A minibinder against an exosome protein from Nitrosopumilus

A phenylalanine on one of the target's strands lies in the midst of this binding site, with a tryptophan, a loop phenylalanine and several lysines around it. The target is an exosome protein, or possibly one domain of it, from an unclassified Nitrosopumilus, and the binder is a helical miniprotein of 82 residues.

Target sequence: MNVVLEIGTKNYLDDLLCIKKHLSHMETLVGCHASYTLSEPSSKFGWTFFKLEFKSNLQISISEKFSDTLLKYQLNDESQTFAKFMGDYFLSRGCNVKINPVN

Starting binder: NEKKEKKEAIKEFKKIAKKLEKKYGNSKSRKLFLKFKKNFKGFIAVAQNPKEYNFSPEFMKSIFKDMVEDLLKKVEEFEKKQ

Modelled complex:
């Protein structure tokens, strides 16, 4: 099962680089490679949106590494919990993006 | 339910946008407000069409808050340069 996040930004180039940098760091931390995809951007009303898709191995590895933190979120389902965690992670690293989980 | 929450949020966004129009629509900051209004109409059109984008109520509120804060910041900066 692949988790898909919709990402909204007002500074696409800066936030894209930020997301790529910190996804690379995350993959190194959990032992994954090339396990996510980023869609082409689409701009509407002054915002740019794109999708981030996690392959199952990456999503599972992140969830196992950060299981204690994820338990603290306790949202309606695992997909929403993971999305909230990733949004907070990116924000804590200076990627000023808005995250909307896509099921 | 989520559909009801979305409708209520959109009603509140429109109410706030109307207040901003009364304040800035006929002022020296009119051009800044018209840019906000264009973007707001586009935002509402996307928010009401879930086929391409299925925004959650929380996501919509976050985007709208940013749009309003951006307008107010730009108005403040414009007035400082006068």
């Amino acid at each position: 099962m692949n988790v898909v996040l919709e990402i909204g930004t007002k500074n696409y180039l800066d936030d894209l680089l930020c997301i790529k940098k910190h996804l690379s760091h995350m993959e190194t931390l959990v032992g994954c490679h090339a396990s996510y995809t980023l869609s082409e951007p689409s701009s509407k009303f002054g915002w740019t949106f794109f999708k981030l898709e996690f392959k199952s191995n990456l999503q599972i590895s992140i969830s196992e590494k950060f299981s204690d933190t994820l338990l603290k979120y306790q949202l309606n389902d695992e997909s929403q919990t993971f999305a909230k965690f990733m949004g907070d992670y990116f924000l804590s690293r200076g990627c000023n993006v808005k995250i909307n989980p896509v099921n | 339910n989520e559909k009801k929450e979305k409708k209520e949020a959109i009603k509140e966004f429109k109410k706030i946008a109307k207040k901003l129009e009364k304040k800035y629509g006929n002022s020296k900051s009119r051009k800044l407000f018209l840019k906000f209004k264009k973007n707001f109409k586009g935002f509402i059109a996307v928010a009401q069409n879930p086929k391409e984008y299925n925004f959650s109520p929380e996501f919509m509120k976050s985007i709208f808050k940013d749009m309003v804060e951006d307008l107010l910041k730009k108005v403040e900066e414009f007035e400082k340069k006068q």

Every structure and every effect on binding described here comes from computation, and none has been measured. Each round makes one replacement in the reference, meaning the best binder so far, and only an improvement is carried forward.

Round 1 makes the replacement F55M in a binder loop, where the phenylalanine rests against target F49. The variant is predicted to associate with the target less readily than the reference. Methionine loses F49 and only grazes target N100, which suggests that a flexible chain is a poor substitute for a ring here.

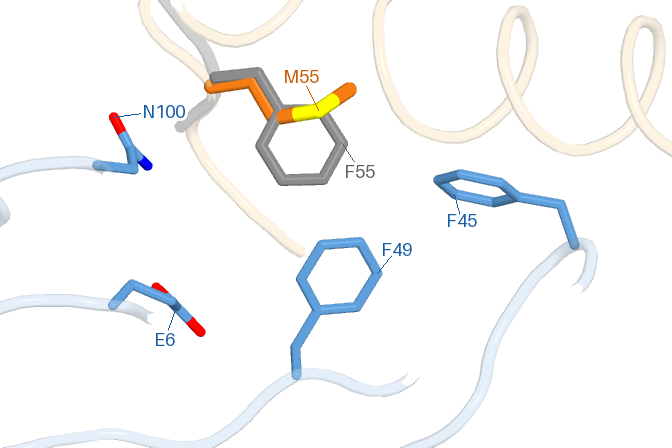
The F55M replacement, with the old side chain in gray, the new one in orange and target E6, F45, F49 and N100 in blue. Each close-up shows one of several predicted models, with close polar atoms joined by dashes; the text counts only contacts that most of the models share.

Round 2 tries I63V in the binder's third helix, where isoleucine lies against target W47 and F49. The modelled hold on the target is weaker. Valine, one carbon smaller, keeps W47 but no longer reaches F49, and binder Y53 rearranges its contacts. Poorer coverage of the aromatic patch is the likely cost.

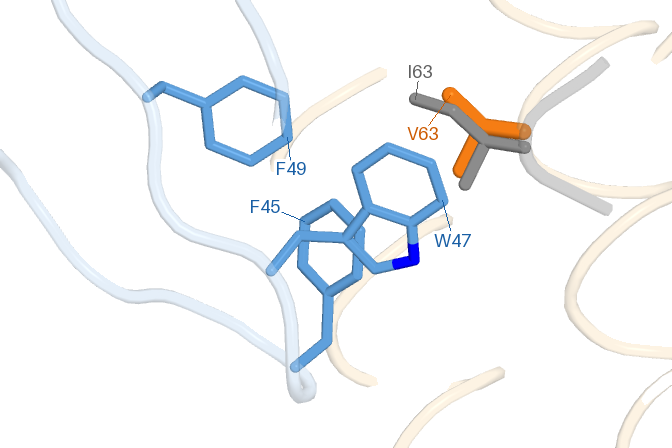
The I63V replacement beside target F45, W47 and F49.

Round 3 returns to the loop phenylalanine on target F49 with F55W. Interaction with the target is expected to be favoured, and this variant becomes the reference. Tryptophan keeps F49 and adds target F45, while binder D66 settles against target K10. The broader ring probably helps by spanning both phenylalanines.

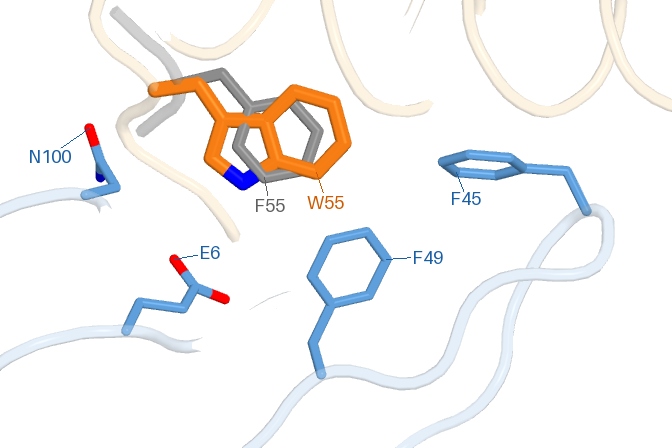
The F55W replacement with target E6, F45, F49 and N100.

Round 4 tests F43L in the binder's second helix, where the ring meets target F45. Swap in leucine and the design ends up a weaker binder in the prediction. Leucine still touches F45, and binder M67 now does too, but these contacts apparently do not make up for the pairing of two rings.

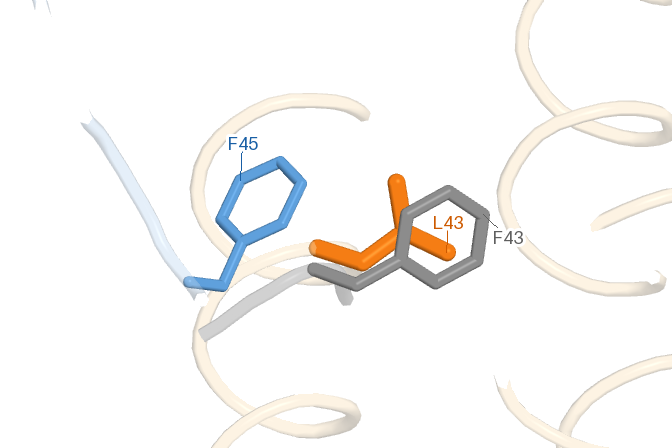
The F43L replacement next to target F45.

Round 5 introduces E52I at a binder loop position that only brushes target K44. The variant is computed to associate less readily than the reference. Isoleucine brushes K44 in the same way, so the contacts do not explain the result. A branched, nonpolar side chain may simply suit this loop poorly.

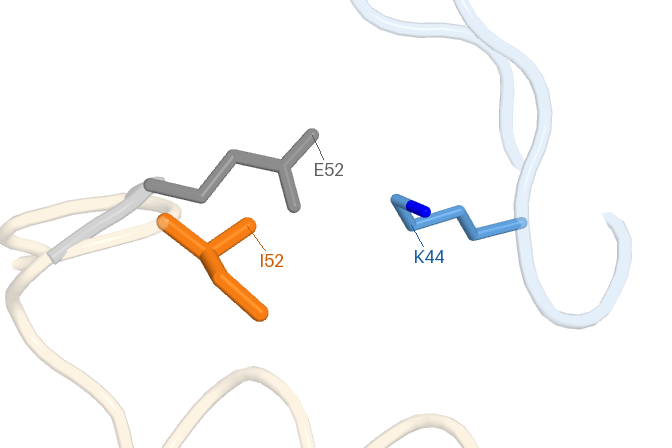
The E52I replacement near target K44.

Round 6 shortens the same glutamate, at the fringe of target K44, with E52D. The predicted hold is essentially unchanged, and the reference stands. Aspartate makes no lasting contact with the target, suggesting that the glancing touch on K44 is worth little.

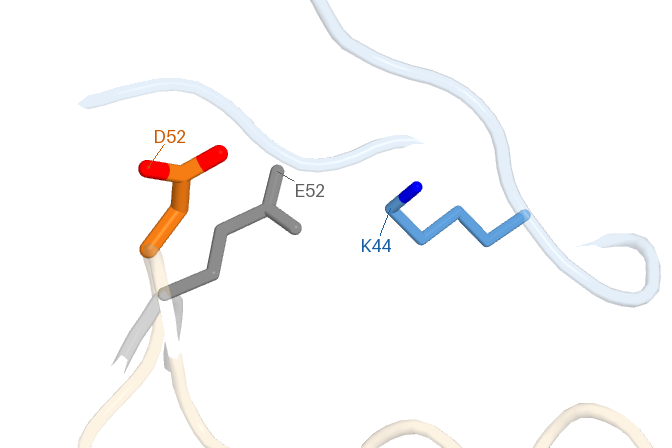
The E52D replacement near target K44.

Round 7 makes N54M in the binder loop, where the asparagine has a backbone hydrogen bond with target N100. The interaction is expected to be largely unaffected. Methionine preserves the bond, as is reasonable for a link made through the main chain.

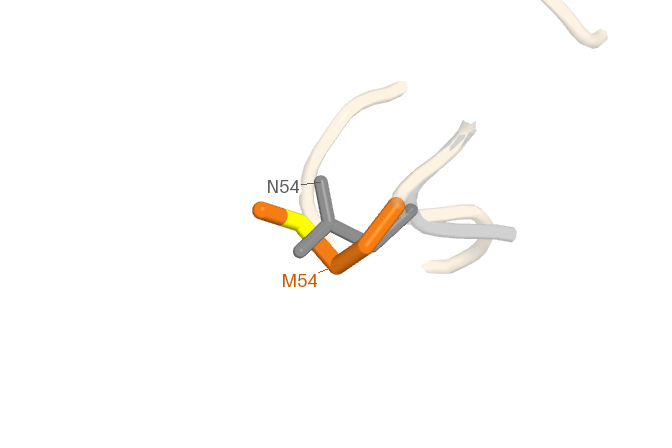
The N54M replacement, with no target residue close enough to draw.

Round 8 places D66Y in the binder's third helix. The aspartate forms a salt bridge with target K10 and lies against both that lysine and target W47. With tyrosine swapped in, predicted binding is weaker. The ring touches both residues but cannot supply the charge pair, and binder S62 loses its hydrogen bond to target K98. Either polar loss could contribute.

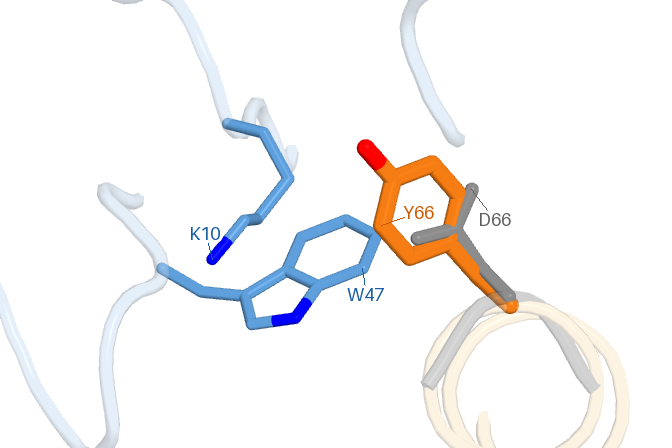
The D66Y replacement with target K10 and W47.

Round 9 tries E52Q, removing the charge from the binder glutamate that skims target K44. The variant is modelled to associate about as readily as the reference. Glutamine stays in marginal contact with K44, so attraction between opposite charges seems unimportant at this spot.

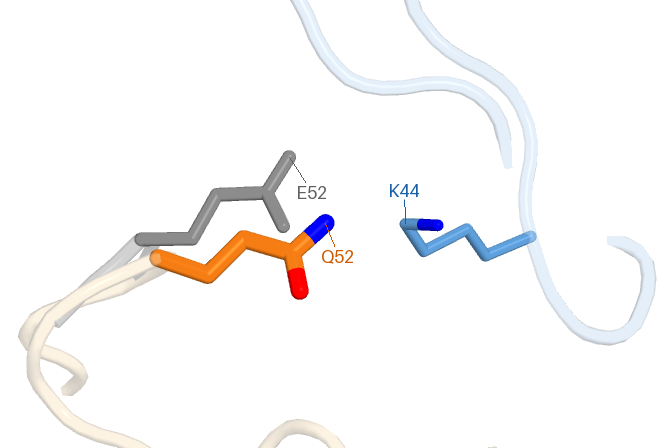
The E52Q replacement near target K44.

Round 10 tests N54I, again at the binder residue with a backbone bond to target N100. The computed hold on the target stays about the same. The bond survives with isoleucine as it does with methionine, which implies that the side chain has little part in recognition.

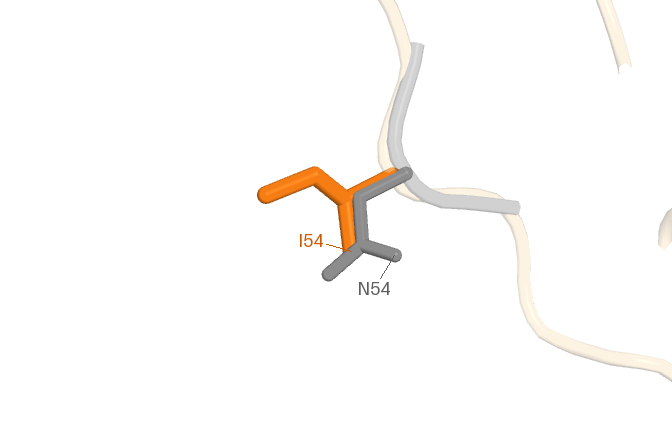
The N54I replacement, with no target residue within drawing range.

Round 11 makes F78L near the end of the binder's third helix, where the phenylalanine has no persistent contact with the target. The interaction is predicted to be more or less unaffected. Leucine also stays clear of the target, the probable reason that the ring is not missed.

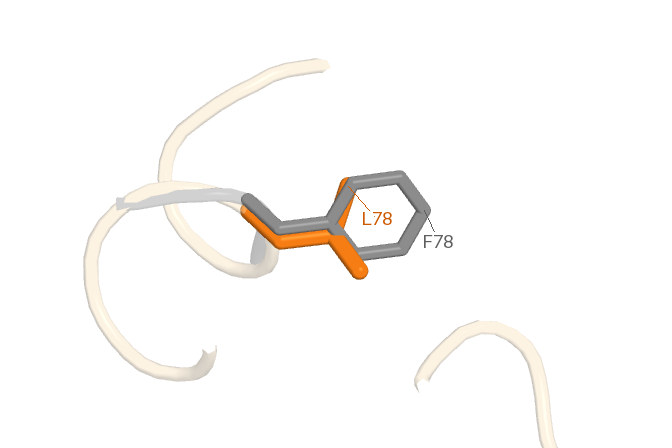
The F78L replacement, with no target residue near enough to appear.

Round 12 reverses the charge at the edge of target K44 with E52K. Swap in lysine and the design is expected to bind much like the reference. The new side chain has no settled partner on the target. Position 52 thus accepts acidic, neutral and basic polar residues, and the setback with isoleucine may reflect its shape or its nonpolar character.

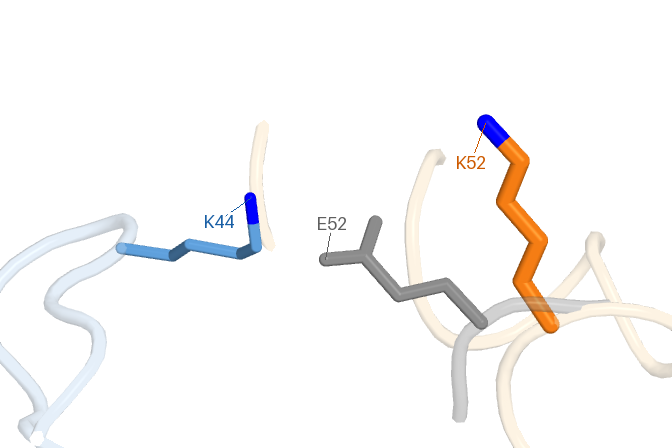
The E52K replacement near target K44.

Round 13 introduces F59L in the binder's third helix, where the ring sits against target F49, K98, I99 and N100. The variant is predicted to associate far less readily than the reference. No reliable bound arrangement emerges, so there are no new contacts to describe. The phenylalanine plausibly anchors the helix on the target's strands, over an area that leucine cannot cover.

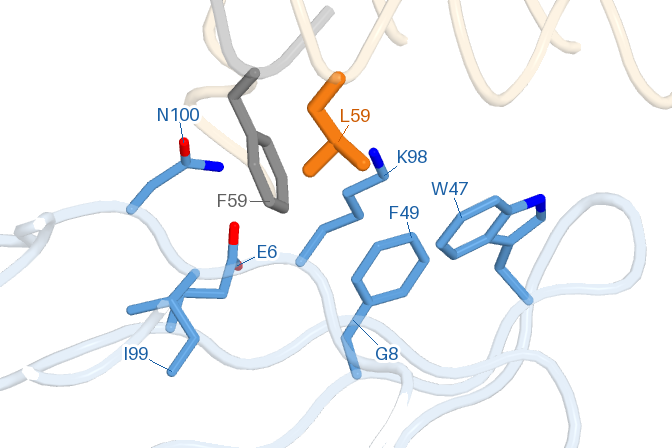
The F59L replacement among target residues including F49, K98, I99 and N100.

Round 14 enlarges the same ring, set against target F49 and K98 to N100, with F59W. In this variant the modelled hold is weaker. Tryptophan retains those neighbours and reaches target G8, but binder S56 loses its backbone hydrogen bond to target N100. The extra bulk may displace the adjoining loop, and together with the leucine result this points to a site sized for phenylalanine.

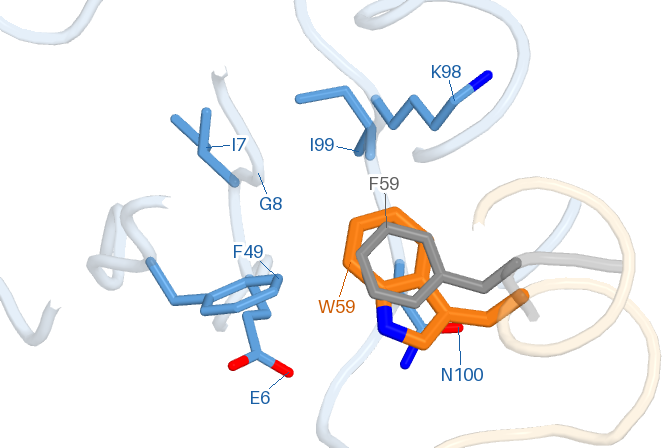
The F59W replacement among target residues including G8, F49, K98, I99 and N100.

Round 15 makes S56Q in the binder loop, where serine has both a backbone and a side-chain hydrogen bond with target N100. Interaction is predicted to be favoured, and F55W/S56Q becomes the reference. Glutamine gives up the side-chain bond, keeps the backbone one and lies against target P101. Its longer reach probably extends the interface enough to outweigh the loss.

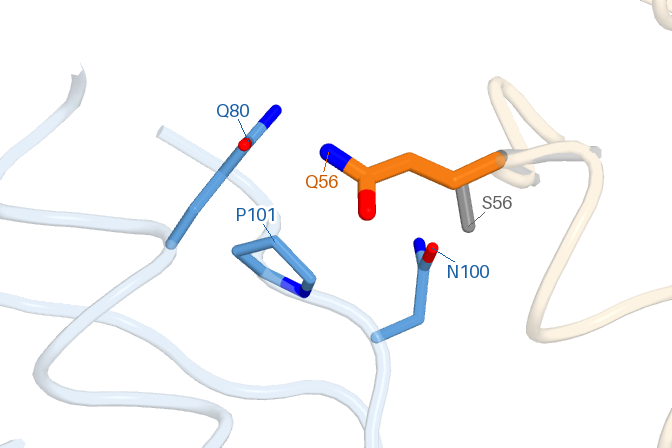
The S56Q replacement with target Q80, N100 and P101.

Round 16 tries A45S in the binder's second helix, at an alanine that does not regularly meet the target. With serine in place, computed binding is about equal to that of the reference. The added hydroxyl finds no steady target partner, which presumably explains the indifference.

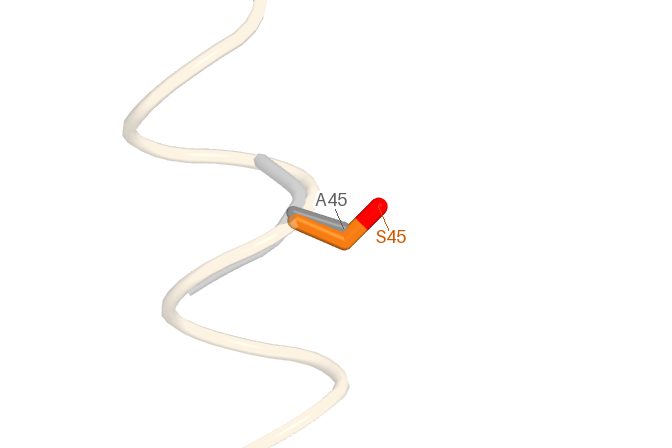
The A45S replacement, with no target residue close enough to show.

Round 17 repeats F43L, now in the F55W/S56Q background, again removing the ring that meets target F45. The variant is expected to associate less readily than the reference. As before, binder L43 and M67 both touch F45. The repetition supports the inference that this target ring prefers an aromatic partner at position 43.

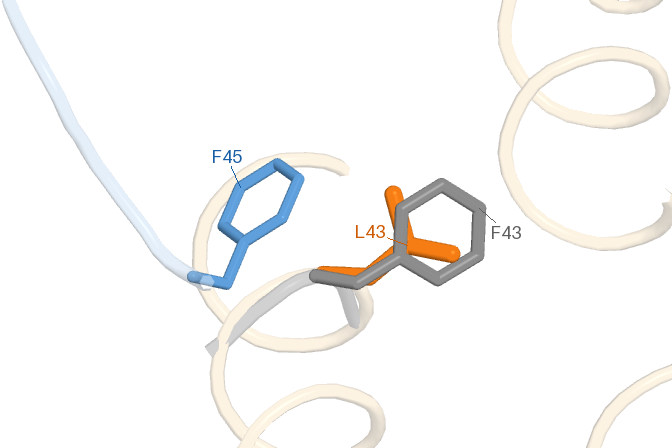
The F43L replacement beside target F45.

Round 18 places E2K at the start of the binder's first helix, where glutamate has no sustained contact with the target. The predicted hold is about the same. Lysine just reaches target Q80, apparently too lightly to matter.

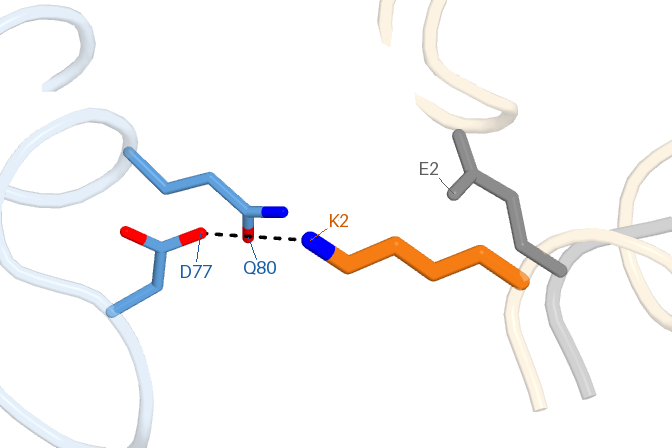
The E2K replacement with target D77 and Q80.

Round 19 tests S62A in the binder's third helix, where serine lies against target K98 and forms a hydrogen bond with it. Interaction is computed to be disfavoured. Alanine still touches K98 but lacks the hydroxyl for the bond. That is the likeliest cause, although binder Y53 also comes away from target K44 and binder D66 gains a hydrogen bond to target W47.

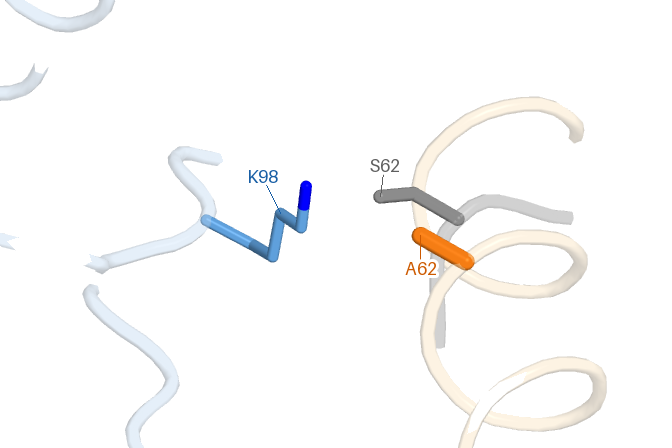
The S62A replacement next to target K98.

The best design overall is F55W/S56Q, which is predicted to bind better than the starting design and has a confidently modelled interface.

Final binder: NEKKEKKEAIKEFKKIAKKLEKKYGNSKSRKLFLKFKKNFKGFIAVAQNPKEYNWQPEFMKSIFKDMVEDLLKKVEEFEKKQ

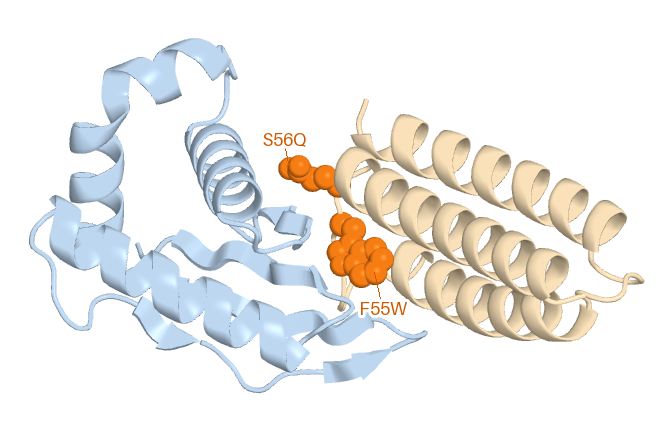
The whole final complex, with the target in pale blue, the binder in pale orange and the side chains changed by F55W/S56Q as orange spheres.

The predictions favour a binder that covers the target's aromatic patch of F45, W47 and F49 with large, well-fitted nonpolar side chains. Binder position 59 appears the most sensitive and does best with phenylalanine, lying against target F49 and K98 to N100. Position 55 prefers tryptophan, which spans target F45 and F49 and, in the final model, forms a hydrogen bond with target E6. Phenylalanine at 43 and isoleucine at 63 complete this core. Binder N39, V46 and Y53 also meet the target around K44 and F45, but their preferences remain untested.

Around the core, the models favour specific polar partners: binder S62 for target K98, binder D66 for target K10, and binder Q56, which keeps a backbone bond to target N100 while reaching P101. Binder positions 2, 45, 54 and 78 tolerate the replacements tried, and position 52 tolerates the polar ones. The changes to avoid, as far as the predictions go, are smaller side chains on the aromatic patch, an oversized ring at 59, isoleucine at 52, and loss of the polar links to target K10 and K98.